The target is profilin from Rhabditomorpha.

Target sequence: MSGWDAYINTITGASPAIKRAAIVDGTSGAVWARTQDANTFSATEAELKKFVSLFDNLSDVPAQGADLEDVHYIVPRTEENLIFGKKDKSGFFAAKTKSAVLIAVYEGENQVSAQVRASVEKLAKYLESIGY

Starting nanobody (VHH), numbered sequentially along its chain: QVQLQESGGGLVQAGGSLRLSCAASGITSSTGPMAWYRQTPGKQRERIAIIINAGNPTYVDSVKGRFTISRDDAKNTMYLQMNSLIPEDTAVYYCNLDRLKGLDPESFWGRGTQVTVSS

This is the structural model for those sequences.
Amino acid sequence: MSGWDAYINTITGASPAIKRAAIVDGTSGAVWARTQDANTFSATEAELKKFVSLFDNLSDVPAQGADLEDVHYIVPRTEENLIFGKKDKSGFFAAKTKSAVLIAVYEGENQVSAQVRASVEKLAKYLESIGY
Amino acid sequence: QVQLQESGGGLVQAGGSLRLSCAASGITSSTGPMAWYRQTPGKQRERIAIIINAGNPTYVDSVKGRFTISRDDAKNTMYLQMNSLIPEDTAVYYCNLDRLKGLDPESFWGRGTQVTVSS
């Protein structure tokens, strides 16, 4: 288990609503770590390269939506270094740090999504504090 | 309780090499990032290299290409290979280990080891 895998375990352990997660290179989309086995985060590197490029023009993202794991999400709005998407009762939060993008895919609404966002942002802030 | 001990410092001529070691004890499981900091007199302590796993180290520009950080998790030991040393590398070098308790950070430090690079 790599040290980056420990952070995947941290974020999936922060909430049972978080089903899959990944940490990817903020420019290339190369996977540093992801959930595997029964809960594999299945986005391809080509899909992730396109996905991380969304952070280059955040104002354009709501018009496009976002794709992860061959699933299309509506992006209602973006915030500084944060993209979040919704589909049915599922969603994702993606937080960009200096070097990486942290992605969590979750199920749930309202308070569940707010708690997931808080956990994702807290881990992203930690990664920035250690230089990532 | 976690304890960190640096070794390998000393006096070296410019252009030379040193290898620092940081032995960690009191660790019951794999932990988060380990880092090397350095401090020169009158300046703030600066993080110069950090490693979370063997594959993704990060360096500040002033040491990039000259220093290599590595870790051996079986021995709970981190290393800093310092090549092409220059007098500006003279400093006390500190080992650092961070970990998360839940989502809350904890940080541990060694006592430091002196590196002196003569011209």

Every structure and outcome described here is a computational prediction, and none has been measured.

The first candidate changes T to A at position 31, in the binder's CDR1, and ranks about the same as the starting design. T31 has no steady contact with the target and A31 only grazes the target's A6, so there seems little to lose or gain. The starting design remains the parent, the best design so far.

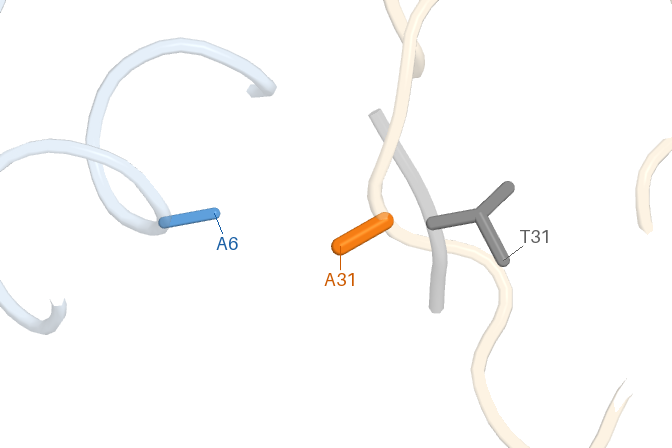
T to A at position 31 beside A6, with the old side chain in gray, the new one in orange and the target in blue. These views use one predicted model apiece and draw its polar contacts as dashes; the discussion ignores those that don't recur across predictions.

Substituting D to R at position 98, in CDR3, is predicted to stabilize the complex. D98 only brushes the target's Y126 and I130, whereas R98 hydrogen bonds to the backbone of S129. That residue lies near the end of a helix, where exposed carbonyl oxygens plausibly suit a long, positive donor better than a short acid. This candidate becomes the parent.

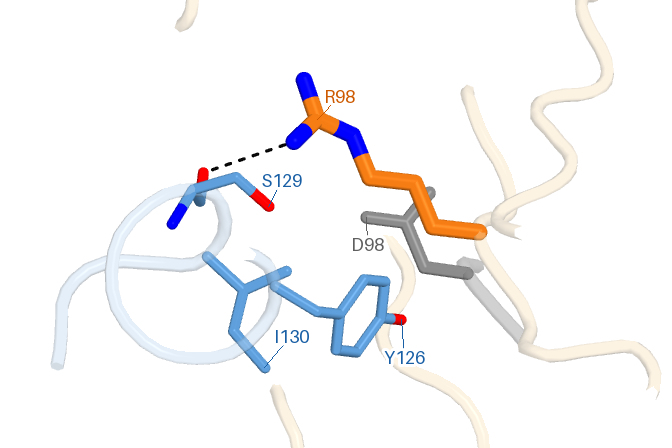
D to R at position 98, with the target's Y126, S129 and I130.

On this new parent, T to A at position 31 again leaves the ranking essentially unchanged. Neither side chain holds a steady contact with the target, and the threonine stays.

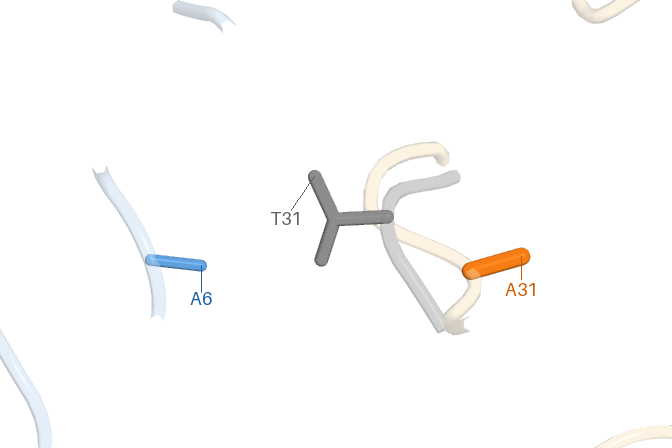
T to A at position 31, with the target's A6.

Next comes G to Y at position 32, in CDR1, which makes no appreciable difference to the prediction. Despite its size, the tyrosine finds no lasting contact, just as the glycine finds none. The binder's R98 meanwhile trades its hydrogen bond to the target's S129 backbone for contact with I130. The parent is kept.

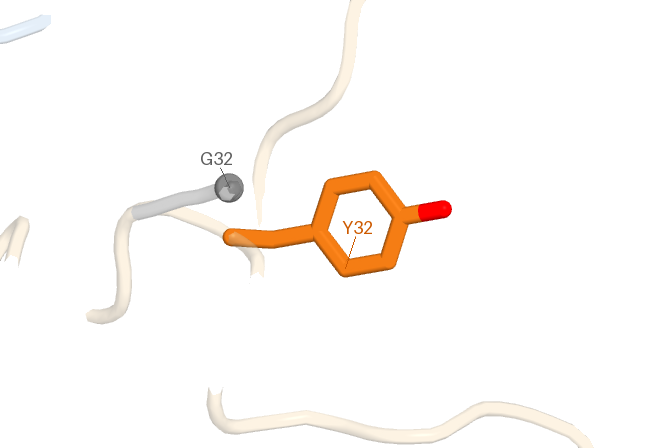
G to Y at position 32, with no target residue near enough to draw.

With T to L at position 58, in CDR2, the modelled interaction gets stronger. T58 makes no steady contact, but L58 rests against G131 and Y132, the loop that ends the target chain. The longer, nonpolar side chain probably buries surface that threonine cannot reach. L58 joins R98 in the parent.

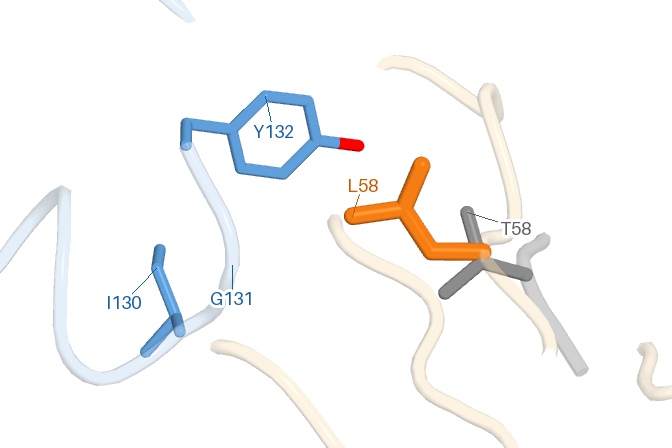
T to L at position 58, with the target's I130, G131 and Y132.

A candidate with R to S at position 98 ranks far worse. In the parent, R98 hydrogen bonds to both the backbone and the side chain of the target's S129, while S98 bonds to Y126 instead. The binder's framework residue R47 gains a hydrogen bond to the I130 backbone, but its L103 loses the target's A14 and L123. Serine appears too short to take over arginine's role, and R98 stays.

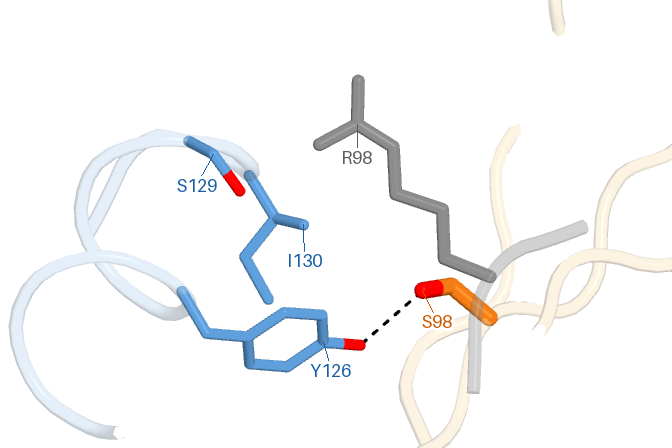
R to S at position 98, with the target's Y126, S129 and I130.

Changing L to I at position 103, in CDR3, makes the nanobody much less likely to bind, by the model. L103 nestles among the target's T10, A14, S119, K122 and L123, bridging helices from both ends of the chain. With I103, the binder cannot be placed reliably, so there are no new contacts to compare. Isoleucine is similarly hydrophobic but branches closer to the backbone, which suggests that this site is sensitive to shape. The parent keeps its leucine.

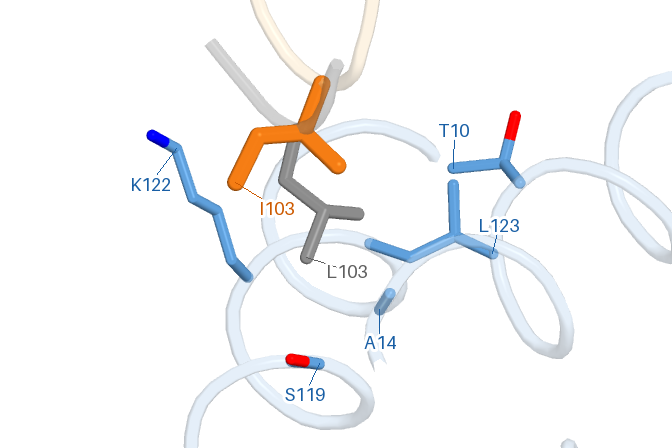
L to I at position 103, with the target's T10, A14, S119, K122 and L123.

The substitution L to Q at position 100, also in CDR3, is expected to hurt badly. L100 lies against the target's Y7 and Y126, and with Q100 no dependable arrangement of the complex emerges. A polar amide is probably a poor replacement for a hydrocarbon beside these aromatic rings. L100 is retained.

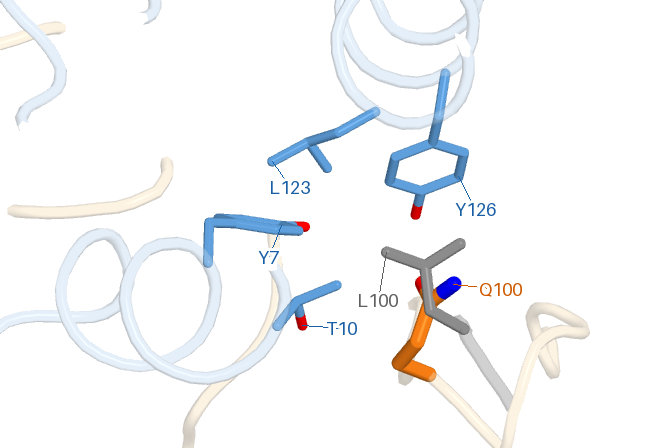
L to Q at position 100, with the target's Y7, T10, L123 and Y126.

In the same loop, G to R at position 102 is predicted to destabilize the complex severely. G102 makes only glancing contact with the target's T10, and the R102 candidate has no trustworthy docked structure. The contacts do not explain the loss, though glycine may permit a backbone shape that positions L100 and L103. The parent is unchanged.

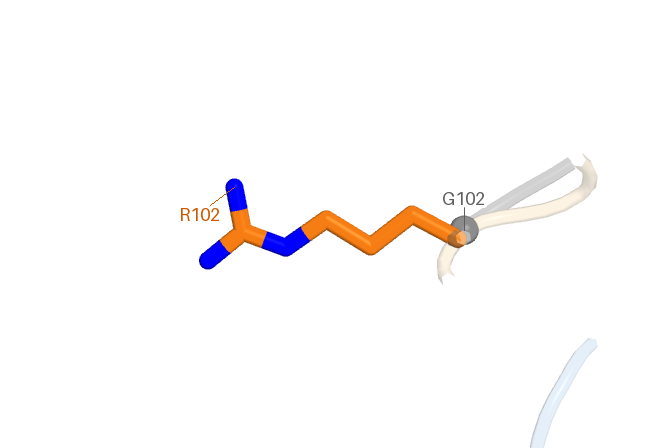
G to R at position 102, with no target residue near enough to draw.

Back in CDR1, P to A at position 33 ranks better. Both residues sit against the target's I130, and the new contacts appear nearby: the binder's T31 now leans on Y7 and forms backbone hydrogen bonds to Y7 and Y126. Removing proline's rigid ring may let the loop settle onto the target. A33 is carried forward with L58 and R98.

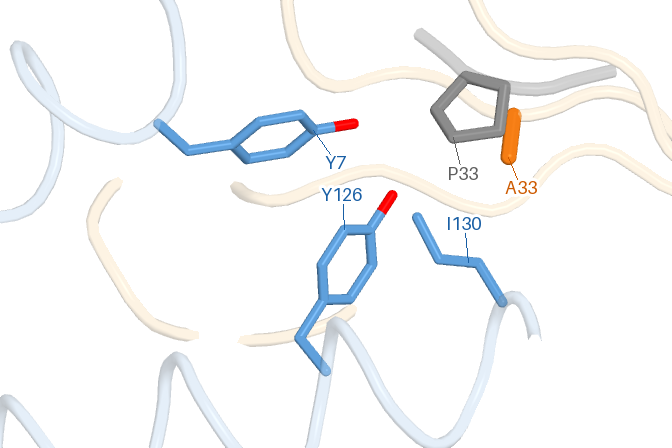
P to A at position 33, with the target's Y7, Y126 and I130.

With A33 in place, T to A at position 31 makes the modelled interaction much weaker. T31 in this parent contacts the target's A6 and Y7 and hydrogen bonds through its backbone to Y7 and Y126, while A31 keeps no steady contact. The binder also shifts: A33 and R47 lose their nonpolar contact with I130, R47 moves its backbone hydrogen bond from S129 to I130, and I52 picks up G3 and Y7.

Alanine has the same backbone groups, so the threonine side chain presumably holds the loop where those bonds can form. A substitution that is neutral in earlier parents can thus become costly once the residue joins the interface. T31 stays.

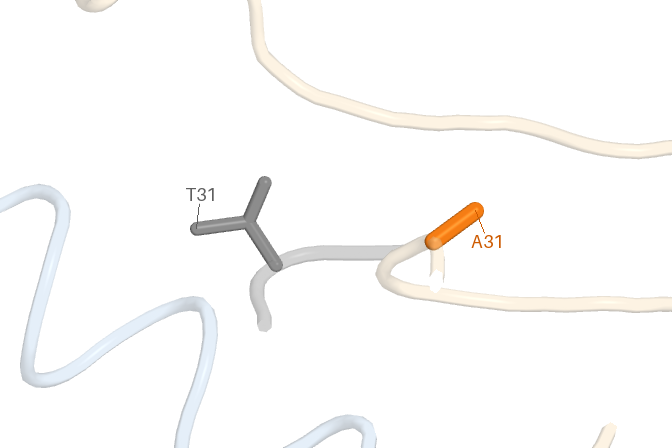
T to A at position 31, with the old binder laid onto the new pose and no target residue near enough to draw.

The candidate carrying N to D at position 53, in CDR2, is far less likely to bind, according to the model. N53 skims the target's G3, and D53 skims S2, G3 and W4. Although the binder's I52 gains contact with Y7, T31 loses its close fit against Y7 and its bond to Y126, and L103 loses A14. A negative charge may be unwelcome here, but these faint local contacts do not establish the cause. The parent keeps N53.

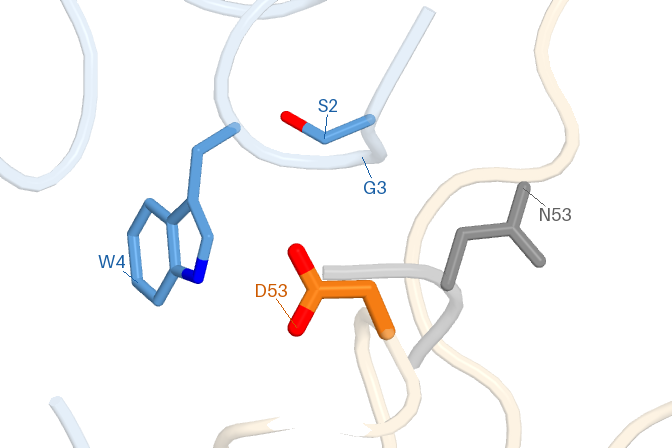
N to D at position 53, with the target's S2, G3 and W4.

G to R at position 55, in CDR2, ranks far below the parent. G55 lightly meets the target's W4 and Y132, while R55 reaches W4, V31 and W32 just as lightly. The binder's T31 again loses its fit against Y7 and its bond to Y126, and A33 leaves I130, despite new contacts from R47 and I52. The bulky side chain, or the loss of glycine's flexibility, may push the binder out of position. G55 remains.

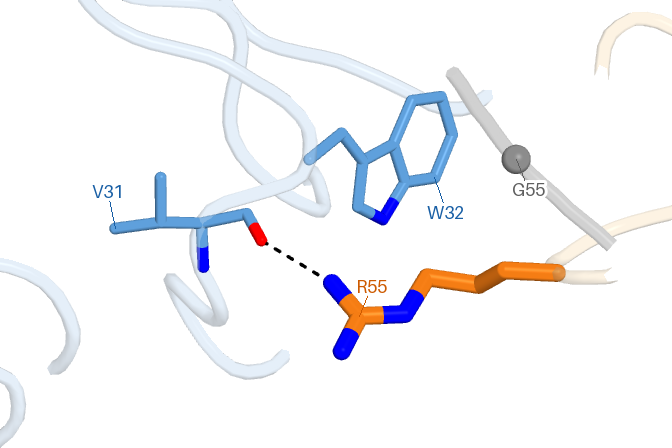
G to R at position 55, with the old binder laid onto the new pose and the target's V31 and W32.

Reverting R to D at position 98 is expected to hurt. Here R98 hydrogen bonds to the target's S129 backbone, touches I130 and uses its own backbone to bond to Y126. D98 contacts and hydrogen bonds to Y126 alone. R47 and I52 gain contacts, but T31 loses its hold on Y7 and Y126. Like serine, aspartate seems unable to reach the end of the helix, so R98 is kept.

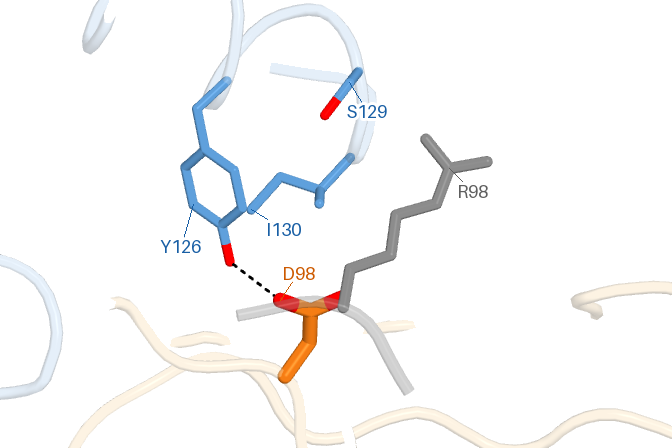
R to D at position 98, with the target's Y126, S129 and I130.

With N to H at position 56, in CDR2, the modelled interaction gets weaker. Both residues make a backbone hydrogen bond to the target's Y132, and H56 adds contact with that tyrosine through its bulkier frame. The contacts do not account for the decline, a reminder that touching more of the target need not improve a prediction. N56 stays.

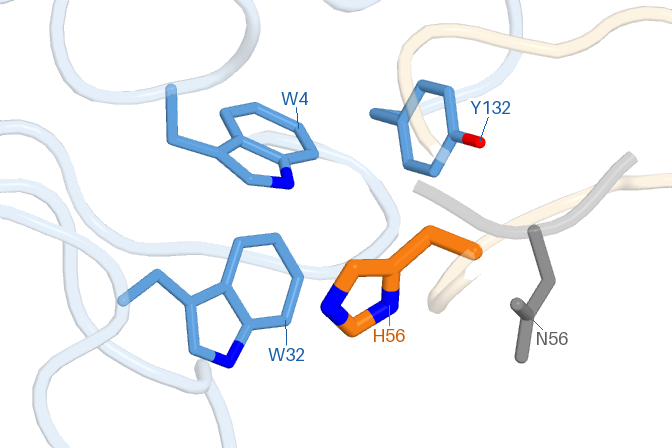
N to H at position 56, with the target's W4, W32 and Y132.

The best design overall combines D to R at position 98, T to L at position 58 and P to A at position 33. It ranks far better than the starting design, and its interface is predicted with confidence.

Final sequence: QVQLQESGGGLVQAGGSLRLSCAASGITSSTGAMAWYRQTPGKQRERIAIIINAGNPLYVDSVKGRFTISRDDAKNTMYLQMNSLIPEDTAVYYCNLRRLKGLDPESFWGRGTQVTVSS

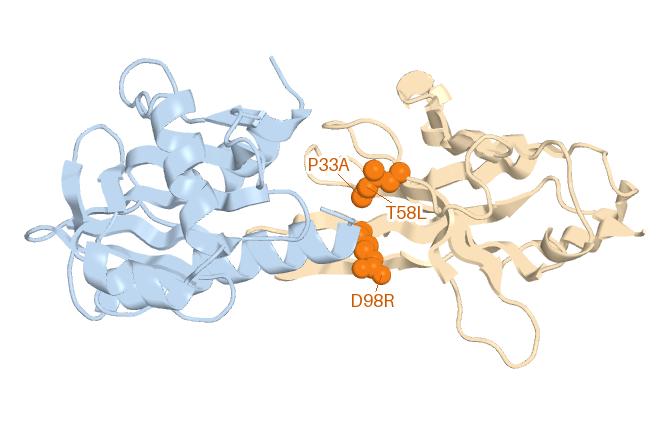
The whole final complex, with the target in pale blue, the binder in pale orange and the side chains that differ from the start as orange spheres.

The predictions favor a binder that covers this profilin's terminal helices and closing loop with well-fitted nonpolar side chains and a few hydrogen bonds. In CDR3, they favor leucine at 103 among the target's T10, A14, S119, K122 and L123, leucine at 100 against Y126, and a long, positive arginine at 98 reaching the S129 backbone. In CDR1, they favor a small alanine at 33 together with threonine at 31, which engages A6, Y7 and Y126.

The binder's A33, R47, I50 and R98 surround the target's I130, while I52 meets W4 and A54 meets G3. At the target's tail, the model prefers a hydrophobic leucine at 58 against G131 and Y132, with asparagine at 56.

The predictions argue against replacing the glycines at 55 and 102 with arginine, and against aspartate at 53, histidine at 56, a short side chain at 98, polar glutamine at 100 or differently branched isoleucine at 103. Once alanine occupies position 33, they also disfavor trimming the threonine at 31.